# A minibinder against an addiction module antidote protein

The target is an addiction module antidote protein from Nitrobacteraceae, or possibly one domain of it.

Target sequence: MTKIKQHDAAEYLDSPETIAAYITKALESGDPSLIAMAIGVAARAKGIGEVAEKVGLSRENLYLSLGGEAKPEFSTILKVLQAVEIGLIARPAQNQAASKGEADGLVETVDLLRPHIDSR

Starting 65-residue binder: SLSEEERERRIEELAARGYSPLAPAFEKRESGEDPEERFRKFLRRIRRQAEILADVLEEKERRAQ

Structure prediction before any mutation:
Amino acid sequence: MTKIKQHDAAEYLDSPETIAAYITKALESGDPSLIAMAIGVAARAKGIGEVAEKVGLSRENLYLSLGGEAKPEFSTILKVLQAVEIGLIARPAQNQAASKGEADGLVETVDLLRPHIDSR
Amino acid sequence: SLSEEERERRIEELAARGYSPLAPAFEKRESGEDPEERFRKFLRRIRRQAEILADVLEEKERRAQ
């Protein structure tokens, strides 16, 4: 018997309000890859098999479509949102946040998985 | 509320949890991109997503106080 499943950020999406807030923040980023990935986390929180069935895709295809590298059709996005019971509401755009210019991108791409290097 | 160090630790934990579910699919998918560049982009997206989730959780915790 498996004692512990592999941890998933989806475990933190424990309420409809948290799911909606997460997807809203991803939408505000304006990055299609981040938006798809956030919706993918919501789909996993709901149950990837249940969502795939409702959307009409295989589990593998749904998983890959929302992994951040694919370019899913917008119709797929809408079906997944419906399956996870999230509605979209449009509002006028607010003023853009401060520029996301090159000065703001100082974090290295591999810092999160870099071995501890304090002794090197 | 959270110190910078505590927030960074949370982001790193959330990033690991974001990485683990997607890593098999990422490794399986064929790509024409430079493998190192592709991997760096993947990690950047994982980190950015972890930052967003951290912000959401902090807001949720603040409202609960």

The site is mostly helical, with nonpolar and aromatic target residues such as Tyr12, Tyr22, Leu34 and Met37 alongside charged ones such as Asp14, Glu60 and Glu69. The binder meets it with two helices and their connecting loop.

All structures and binding effects here are computed, and none is measured. Each step applies one or more swaps to the incumbent, the best binder so far.

## The first helix beside target Ala9

Step 1 is Gly18Asp, in the binder's first helix, where glycine only grazes target Ala9. Carrying this swap, the binder is predicted to bind far worse than the starting design. It has no reliable placement on the target, perhaps because a carboxylate is costly to bury beside a nonpolar residue.

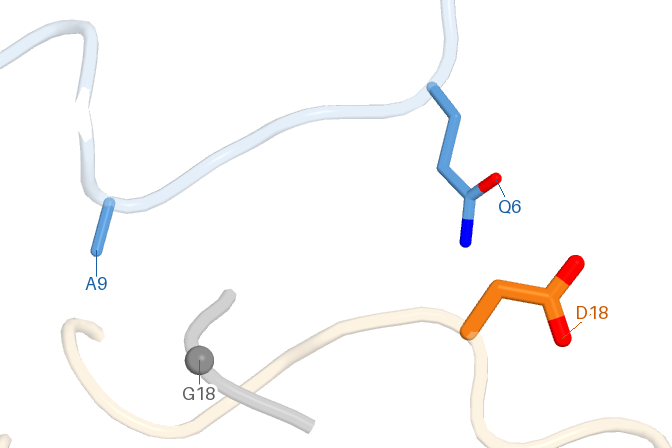
Gly18Asp laid onto the earlier pose near target Gln6 and Ala9, with the old side chain gray, the new one orange and target residues blue. Throughout, dashed lines are the polar contacts of just the one model drawn; some don't hold up in repeat predictions, and the text doesn't count them.

Step 2, Gly18His, replaces the same glycine beside target Ala9. The modelled interaction gains greatly in strength, and this variant becomes the incumbent. His18 rests against Ala9 and hydrogen-bonds to target Tyr22, while binder Arg45 adds contact with target Ser33. The ring probably fills empty space and supplies a polar partner without requiring a buried charge.

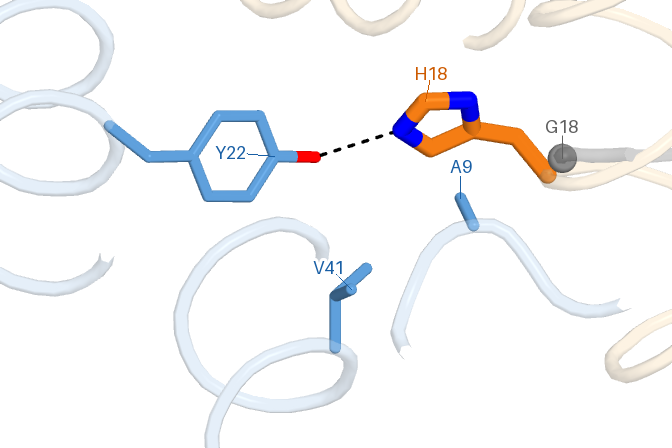
Gly18His with target Ala9, Tyr22 and Val41.

## Contacts along both helices

Step 3 pairs Arg45Glu with Leu57Val in the second helix. Arg45 forms a salt bridge with target Asp31 and lies against Ser33 and Met37; Leu57 touches target Tyr12. Predicted binding deteriorates sharply, and the pair is dropped. No dependable pose emerges. Charge reversal near Asp31 is a plausible cause, although the shorter valine may contribute.

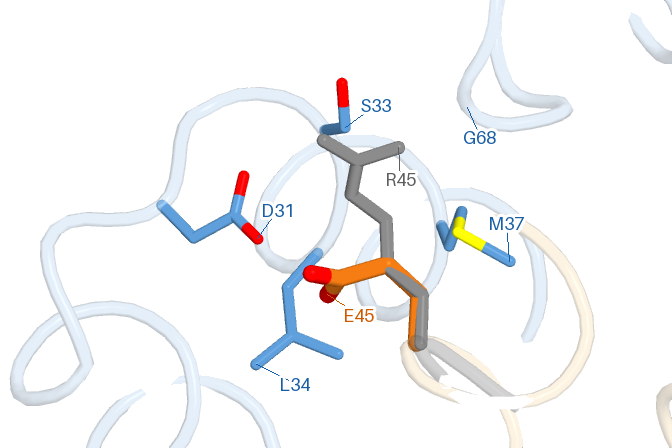
Arg45Glu laid onto the earlier pose near target Asp31, Ser33 and Met37.

Step 4 is Leu22Phe, at a first-helix leucine that contacts target Gly67. After this swap, the binder is expected to bind much more loosely, so the incumbent stays. Phe22 meets target Tyr63 and the pose shifts: binder Pro21 leaves target Asp8 and Arg44, and binder Arg29 leaves target Glu69. With these neighbors, the ring apparently cannot fit without displacing the binder.

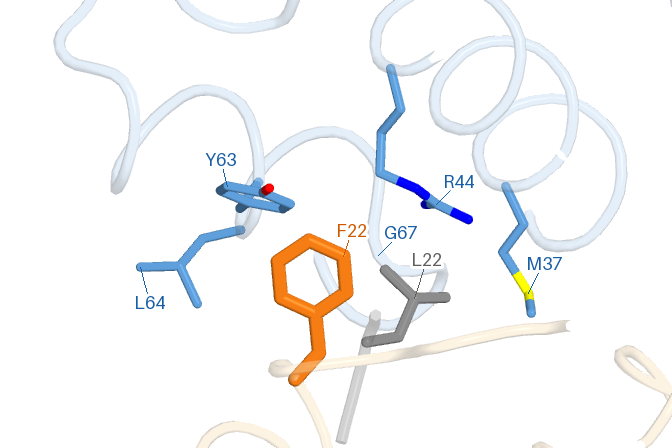
Leu22Phe with target Met37, Tyr63 and Gly67.

Step 5 combines Gln49Met and Ile52Glu in the second helix. Gln49 hydrogen-bonds to target Tyr22 and the Met37 backbone, while Ile52 sits against target Tyr22, Lys25 and Ala26. The prediction is a large affinity loss, and neither swap is kept. The pose is uncertain. Glutamate may suit Ile52's largely nonpolar setting poorly, but its effect cannot be separated from methionine's.

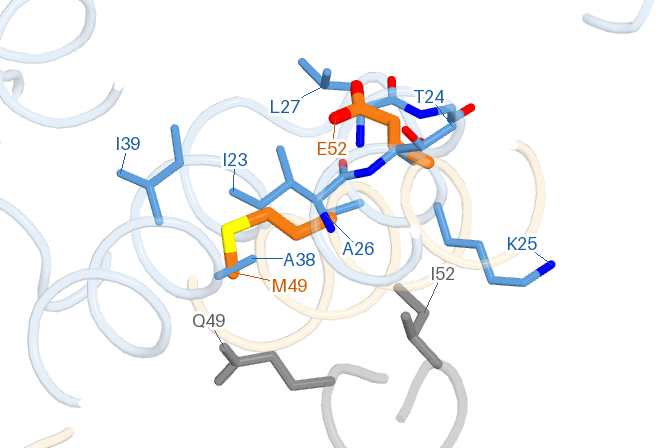
Gln49Met and Ile52Glu laid onto the earlier pose near target Lys25, Ala26 and Ala38.

Step 6 makes Phe26Trp, Phe42Tyr, Gln49Ile and Ile52Tyr. The phenylalanines touch target Glu69 and Met37, respectively, and Gln49 and Ile52 flank target Tyr22. The computed verdict is strongly unfavorable, leaving the incumbent in place. Trp26 retains Glu69, Tyr42 only brushes Met37, and Ile49 and Tyr52 reach target Leu34. The pose shifts and sheds the same contacts as in step 4, possibly because of the added bulk.

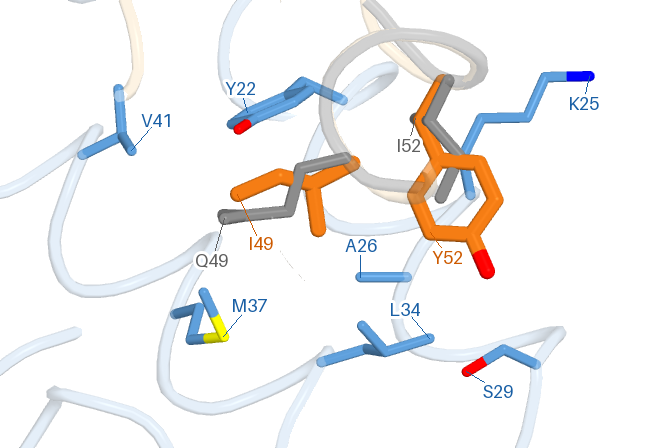
Gln49Ile and Ile52Tyr with target Tyr22, Lys25, Leu34 and Met37.

Step 7, Arg47Tyr, changes a second-helix residue with no steady target contact. The variant is expected to bind far worse than the incumbent and is discarded. It cannot be placed reliably, a result the interface contacts do not explain.

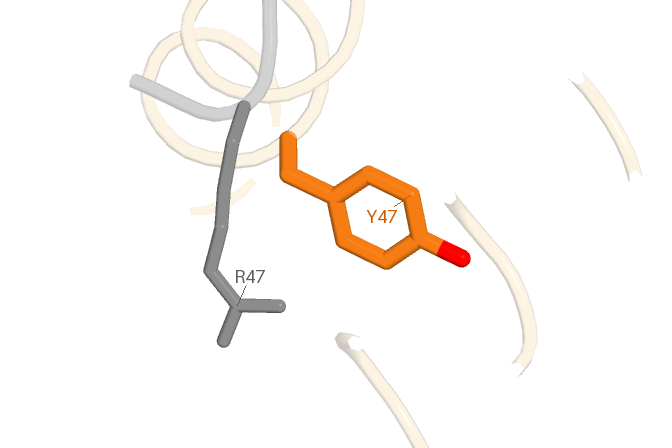
Arg47Tyr laid onto the earlier pose, with no target residue close enough to draw.

Step 8 introduces Leu22Asp and Ile52Asp, one in each helix. Leu22 touches target Gly67, and Ile52 covers target Tyr22, Lys25 and Ala26. The modelled interaction loses much of its strength, so both are rejected. No convincing pose remains, plausibly because short, charged side chains cannot replace the nonpolar packing.

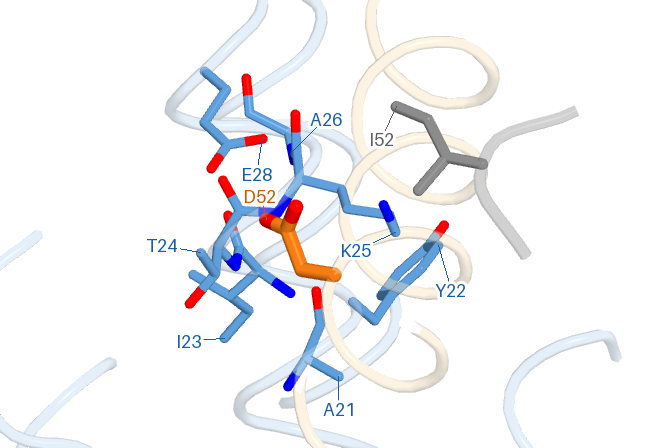
Ile52Asp laid onto the earlier pose near target Tyr22, Lys25 and Ala26.

## Around target Tyr12 and Tyr22

Step 9 combines His18Tyr, Arg29Glu, Phe42Tyr and Leu53Phe. His18 contacts target Ala9 and Tyr22, the loop residue Arg29 touches target Glu69, Phe42 meets target Met37, and Leu53 lies against target Tyr12 and Tyr22. Predicted binding deteriorates greatly, and the incumbent stands. The binder's position is unresolved. Crowding near Tyr22 or repulsion from Glu69 could be responsible, but no swap is isolated.

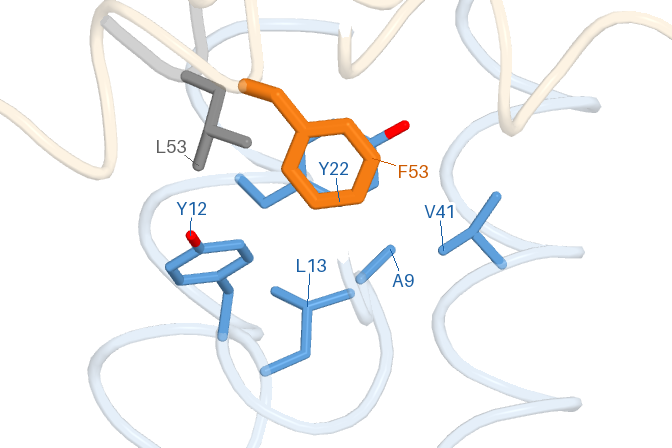
Leu53Phe with target Ala9, Tyr12 and Tyr22.

Step 10 makes Asp55Gln and Val56Leu late in the second helix. Asp55 touches target Lys25, and Val56 nestles against target Ala21, Tyr22 and Lys25. The binder is predicted to bind far more loosely, and the pair is set aside. No trustworthy pose is found. Leucine may overfill the valine's space, and glutamine removes a negative charge beside the lysine.

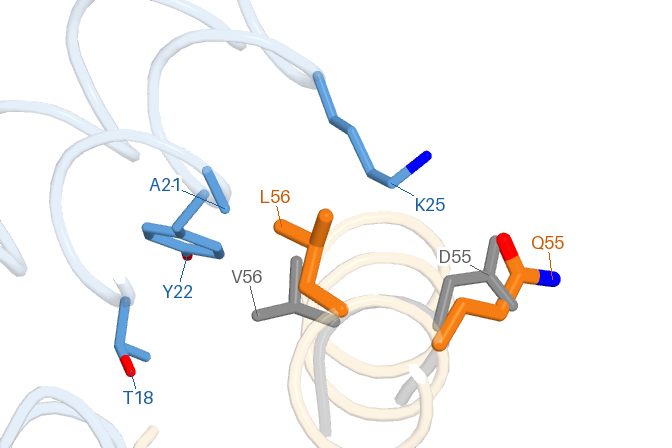
Asp55Gln and Val56Leu laid onto the earlier pose near target Ala21, Tyr22 and Lys25.

## The first helix from target His7 to Gly67

Step 11 makes Glu13Phe, Arg17Leu, Pro21Met and Leu22Phe. Glu13 has no steady contact, and Arg17 lies along target His7, Asp8 and Ala9, sharing a backbone hydrogen bond with Ala9. Pro21 touches target Asp8 and Arg44, and Leu22 touches target Gly67. An affinity gain is predicted, and all four swaps enter the incumbent.

Phe13 reaches target Tyr12, while Leu17 keeps arginine's packing partners without the hydrogen bond. Met21 contacts target Val41 and Arg44, and Phe22 spans target Met37, Val41 and Gly67. The backbones of binder Met21 and Ala25 hydrogen-bond to target Tyr63. Broader nonpolar packing probably helps. Since Leu22Phe alone was unfavorable, the accompanying swaps may be what lets its ring settle.

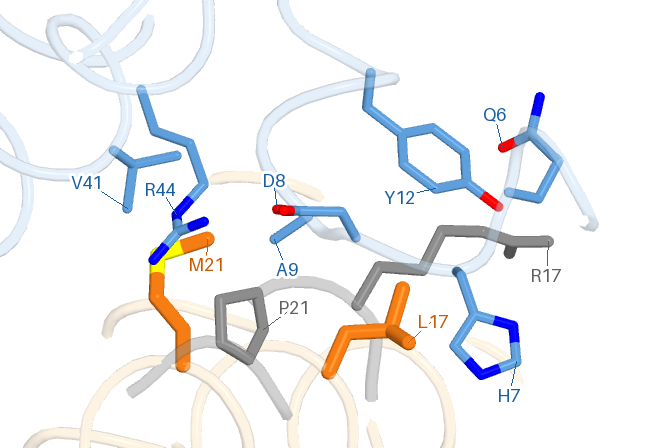
Arg17Leu and Pro21Met with target His7, Asp8, Ala9, Val41 and Arg44.

Step 12 pairs Phe22Tyr with Arg45Met. Phe22 lies against target Met37, Val41 and Gly67, and Arg45 bridges to target Asp31. The computed verdict is unfavorable, so the incumbent is retained. The new tyrosine keeps the ring's contacts and hydrogen-bonds to the target Met37 backbone. Met45 touches target Ser33, Leu34 and Met37 but cannot form the salt bridge. That loss, or the cost of burying a hydroxyl, may outweigh the added bond.

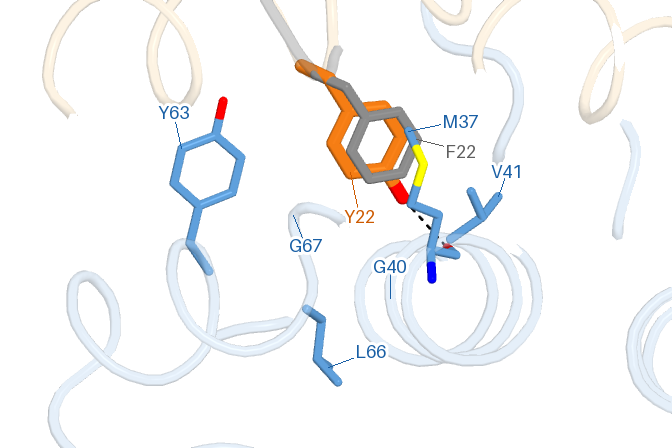
Phe22Tyr with target Met37, Val41 and Gly67.

Step 13, Leu17Phe, replaces the leucine lying along target His7, Asp8 and Ala9. The binder is predicted to bind far worse, and leucine stays. Phe17 keeps only Ala9, binder His18 loses its contact with that residue, and binder Met21 loses its backbone bond to target Tyr63. The rigid ring seems to disturb the seating of the helix.

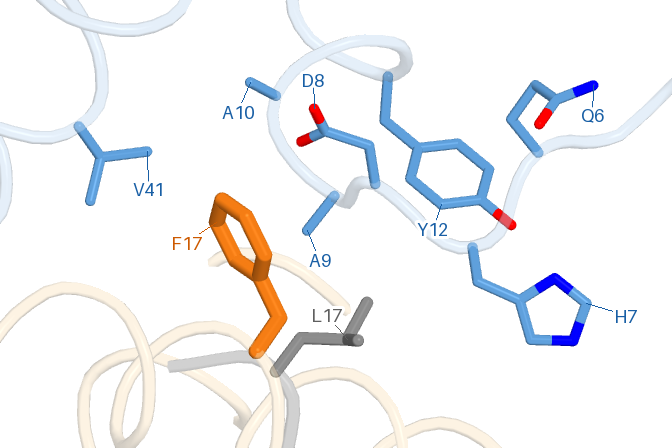
Leu17Phe with target His7, Asp8 and Ala9.

## From target Tyr12 to Leu34 and Glu69

Step 14 combines Leu14Gly and Leu53Val. Both leucines touch target Tyr12, and Leu53 also meets target Tyr22. The modelled interaction weakens greatly, and neither swap is adopted. Val53 still reaches both tyrosines, but Gly14 has no steady contact, and binder Ala25 loses its bond to target Tyr63. Thinner packing and glycine's tendency to loosen helices are likely contributors.

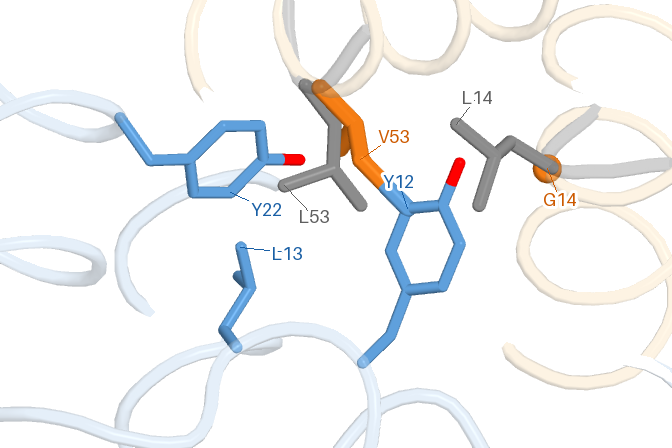
Leu53Val and Leu14Gly near target Tyr12, Leu13 and Tyr22, with the old binder laid onto the new pose.

Step 15 makes Arg45Asp and Leu53Ala, replacing the salt-bridge partner of target Asp31 and the leucine against target Tyr12 and Tyr22. Predicted binding deteriorates steeply, so the incumbent holds. Asp45 puts a like charge near Asp31, Ala53 scarcely reaches Tyr22, and binder Pro24 and Ala25 lose target Tyr63. Repulsion and lost packing could both matter.

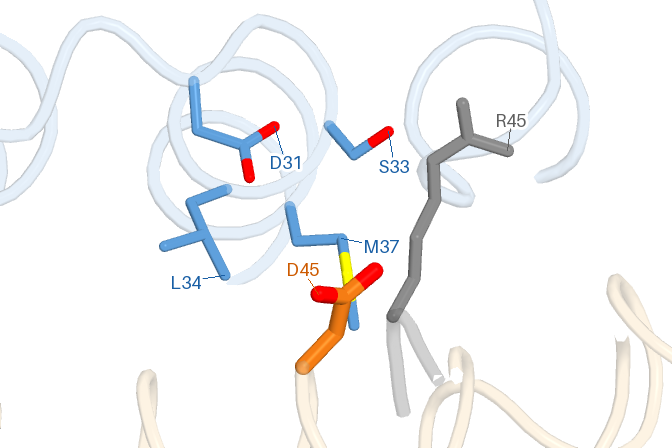
Arg45Asp with target Asp31, Ser33, Leu34 and Met37.

Step 16 pairs Arg29Thr with Gln49Leu. Arg29 touches target Glu69 and hydrogen-bonds to its backbone; Gln49 hydrogen-bonds to target Tyr22 and touches Met37. The binder is predicted to bind more tightly, and both swaps are kept. Those hydrogen bonds disappear, but Thr29 still meets Glu69, and Leu49 fits against target Leu34, Met37 and Ala38. Binder Phe42 and Arg45 gain contact with Met37 and Leu34, respectively. Better cover of this nonpolar patch may explain the gain, though neither swap is tested alone.

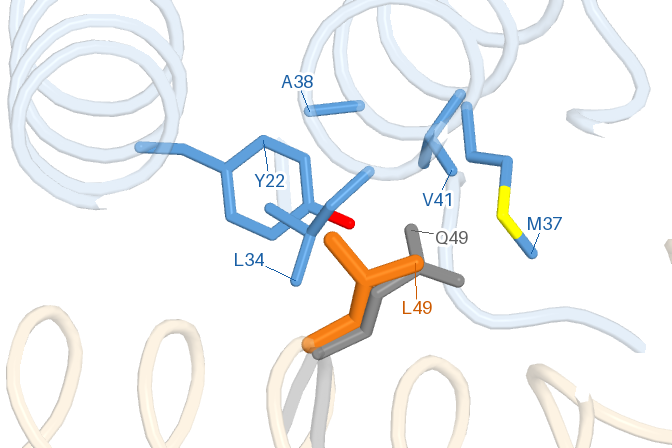
Gln49Leu with target Tyr22, Leu34, Met37 and Ala38.

## The complete interface

The step 16 variant is the best overall, with a confidently modelled interface and far better predicted binding than the start. It carries Glu13Phe, Arg17Leu, Gly18His, Pro21Met, Leu22Phe, Arg29Thr and Gln49Leu.

Final sequence: SLSEEERERRIEFLAALHYSMFAPAFEKTESGEDPEERFRKFLRRIRRLAEILADVLEEKERRAQ

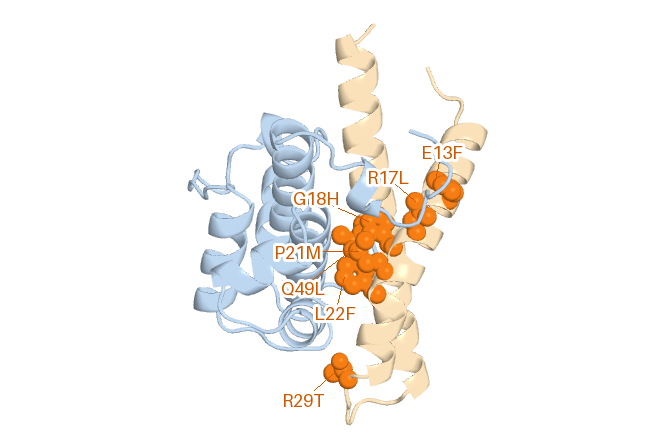
The final complex, with the target pale blue, the binder pale orange and side chains that differ from the start as orange spheres.

On the binder's first helix, the predictions favor histidine at 18, against target Ala9 and Tyr22, and leucine over phenylalanine at 17. Met21 and Phe22 cover target Val41, with Phe22 favored only alongside the other step 11 swaps.

On the second helix, the favored design has aliphatic side chains: Leu49, adopted with Thr29, against target Leu34, Met37 and Ala38, and Ile52, Leu53 and Val56 around target Tyr22. Binder Leu14 and Leu57 cover target Tyr12. Positive binder residues Lys28, Arg38, Arg45 and Lys60 pair with target Glu60, Glu69, Asp31 and Asp14, respectively.

The predictions disfavor aspartate at binder position 18 and tyrosine at 47. On the weaker evidence of combined swaps, they also argue against acidic residues at 22, 45 or 52, removing the charge of Arg45, and either enlarging or shrinking Leu53.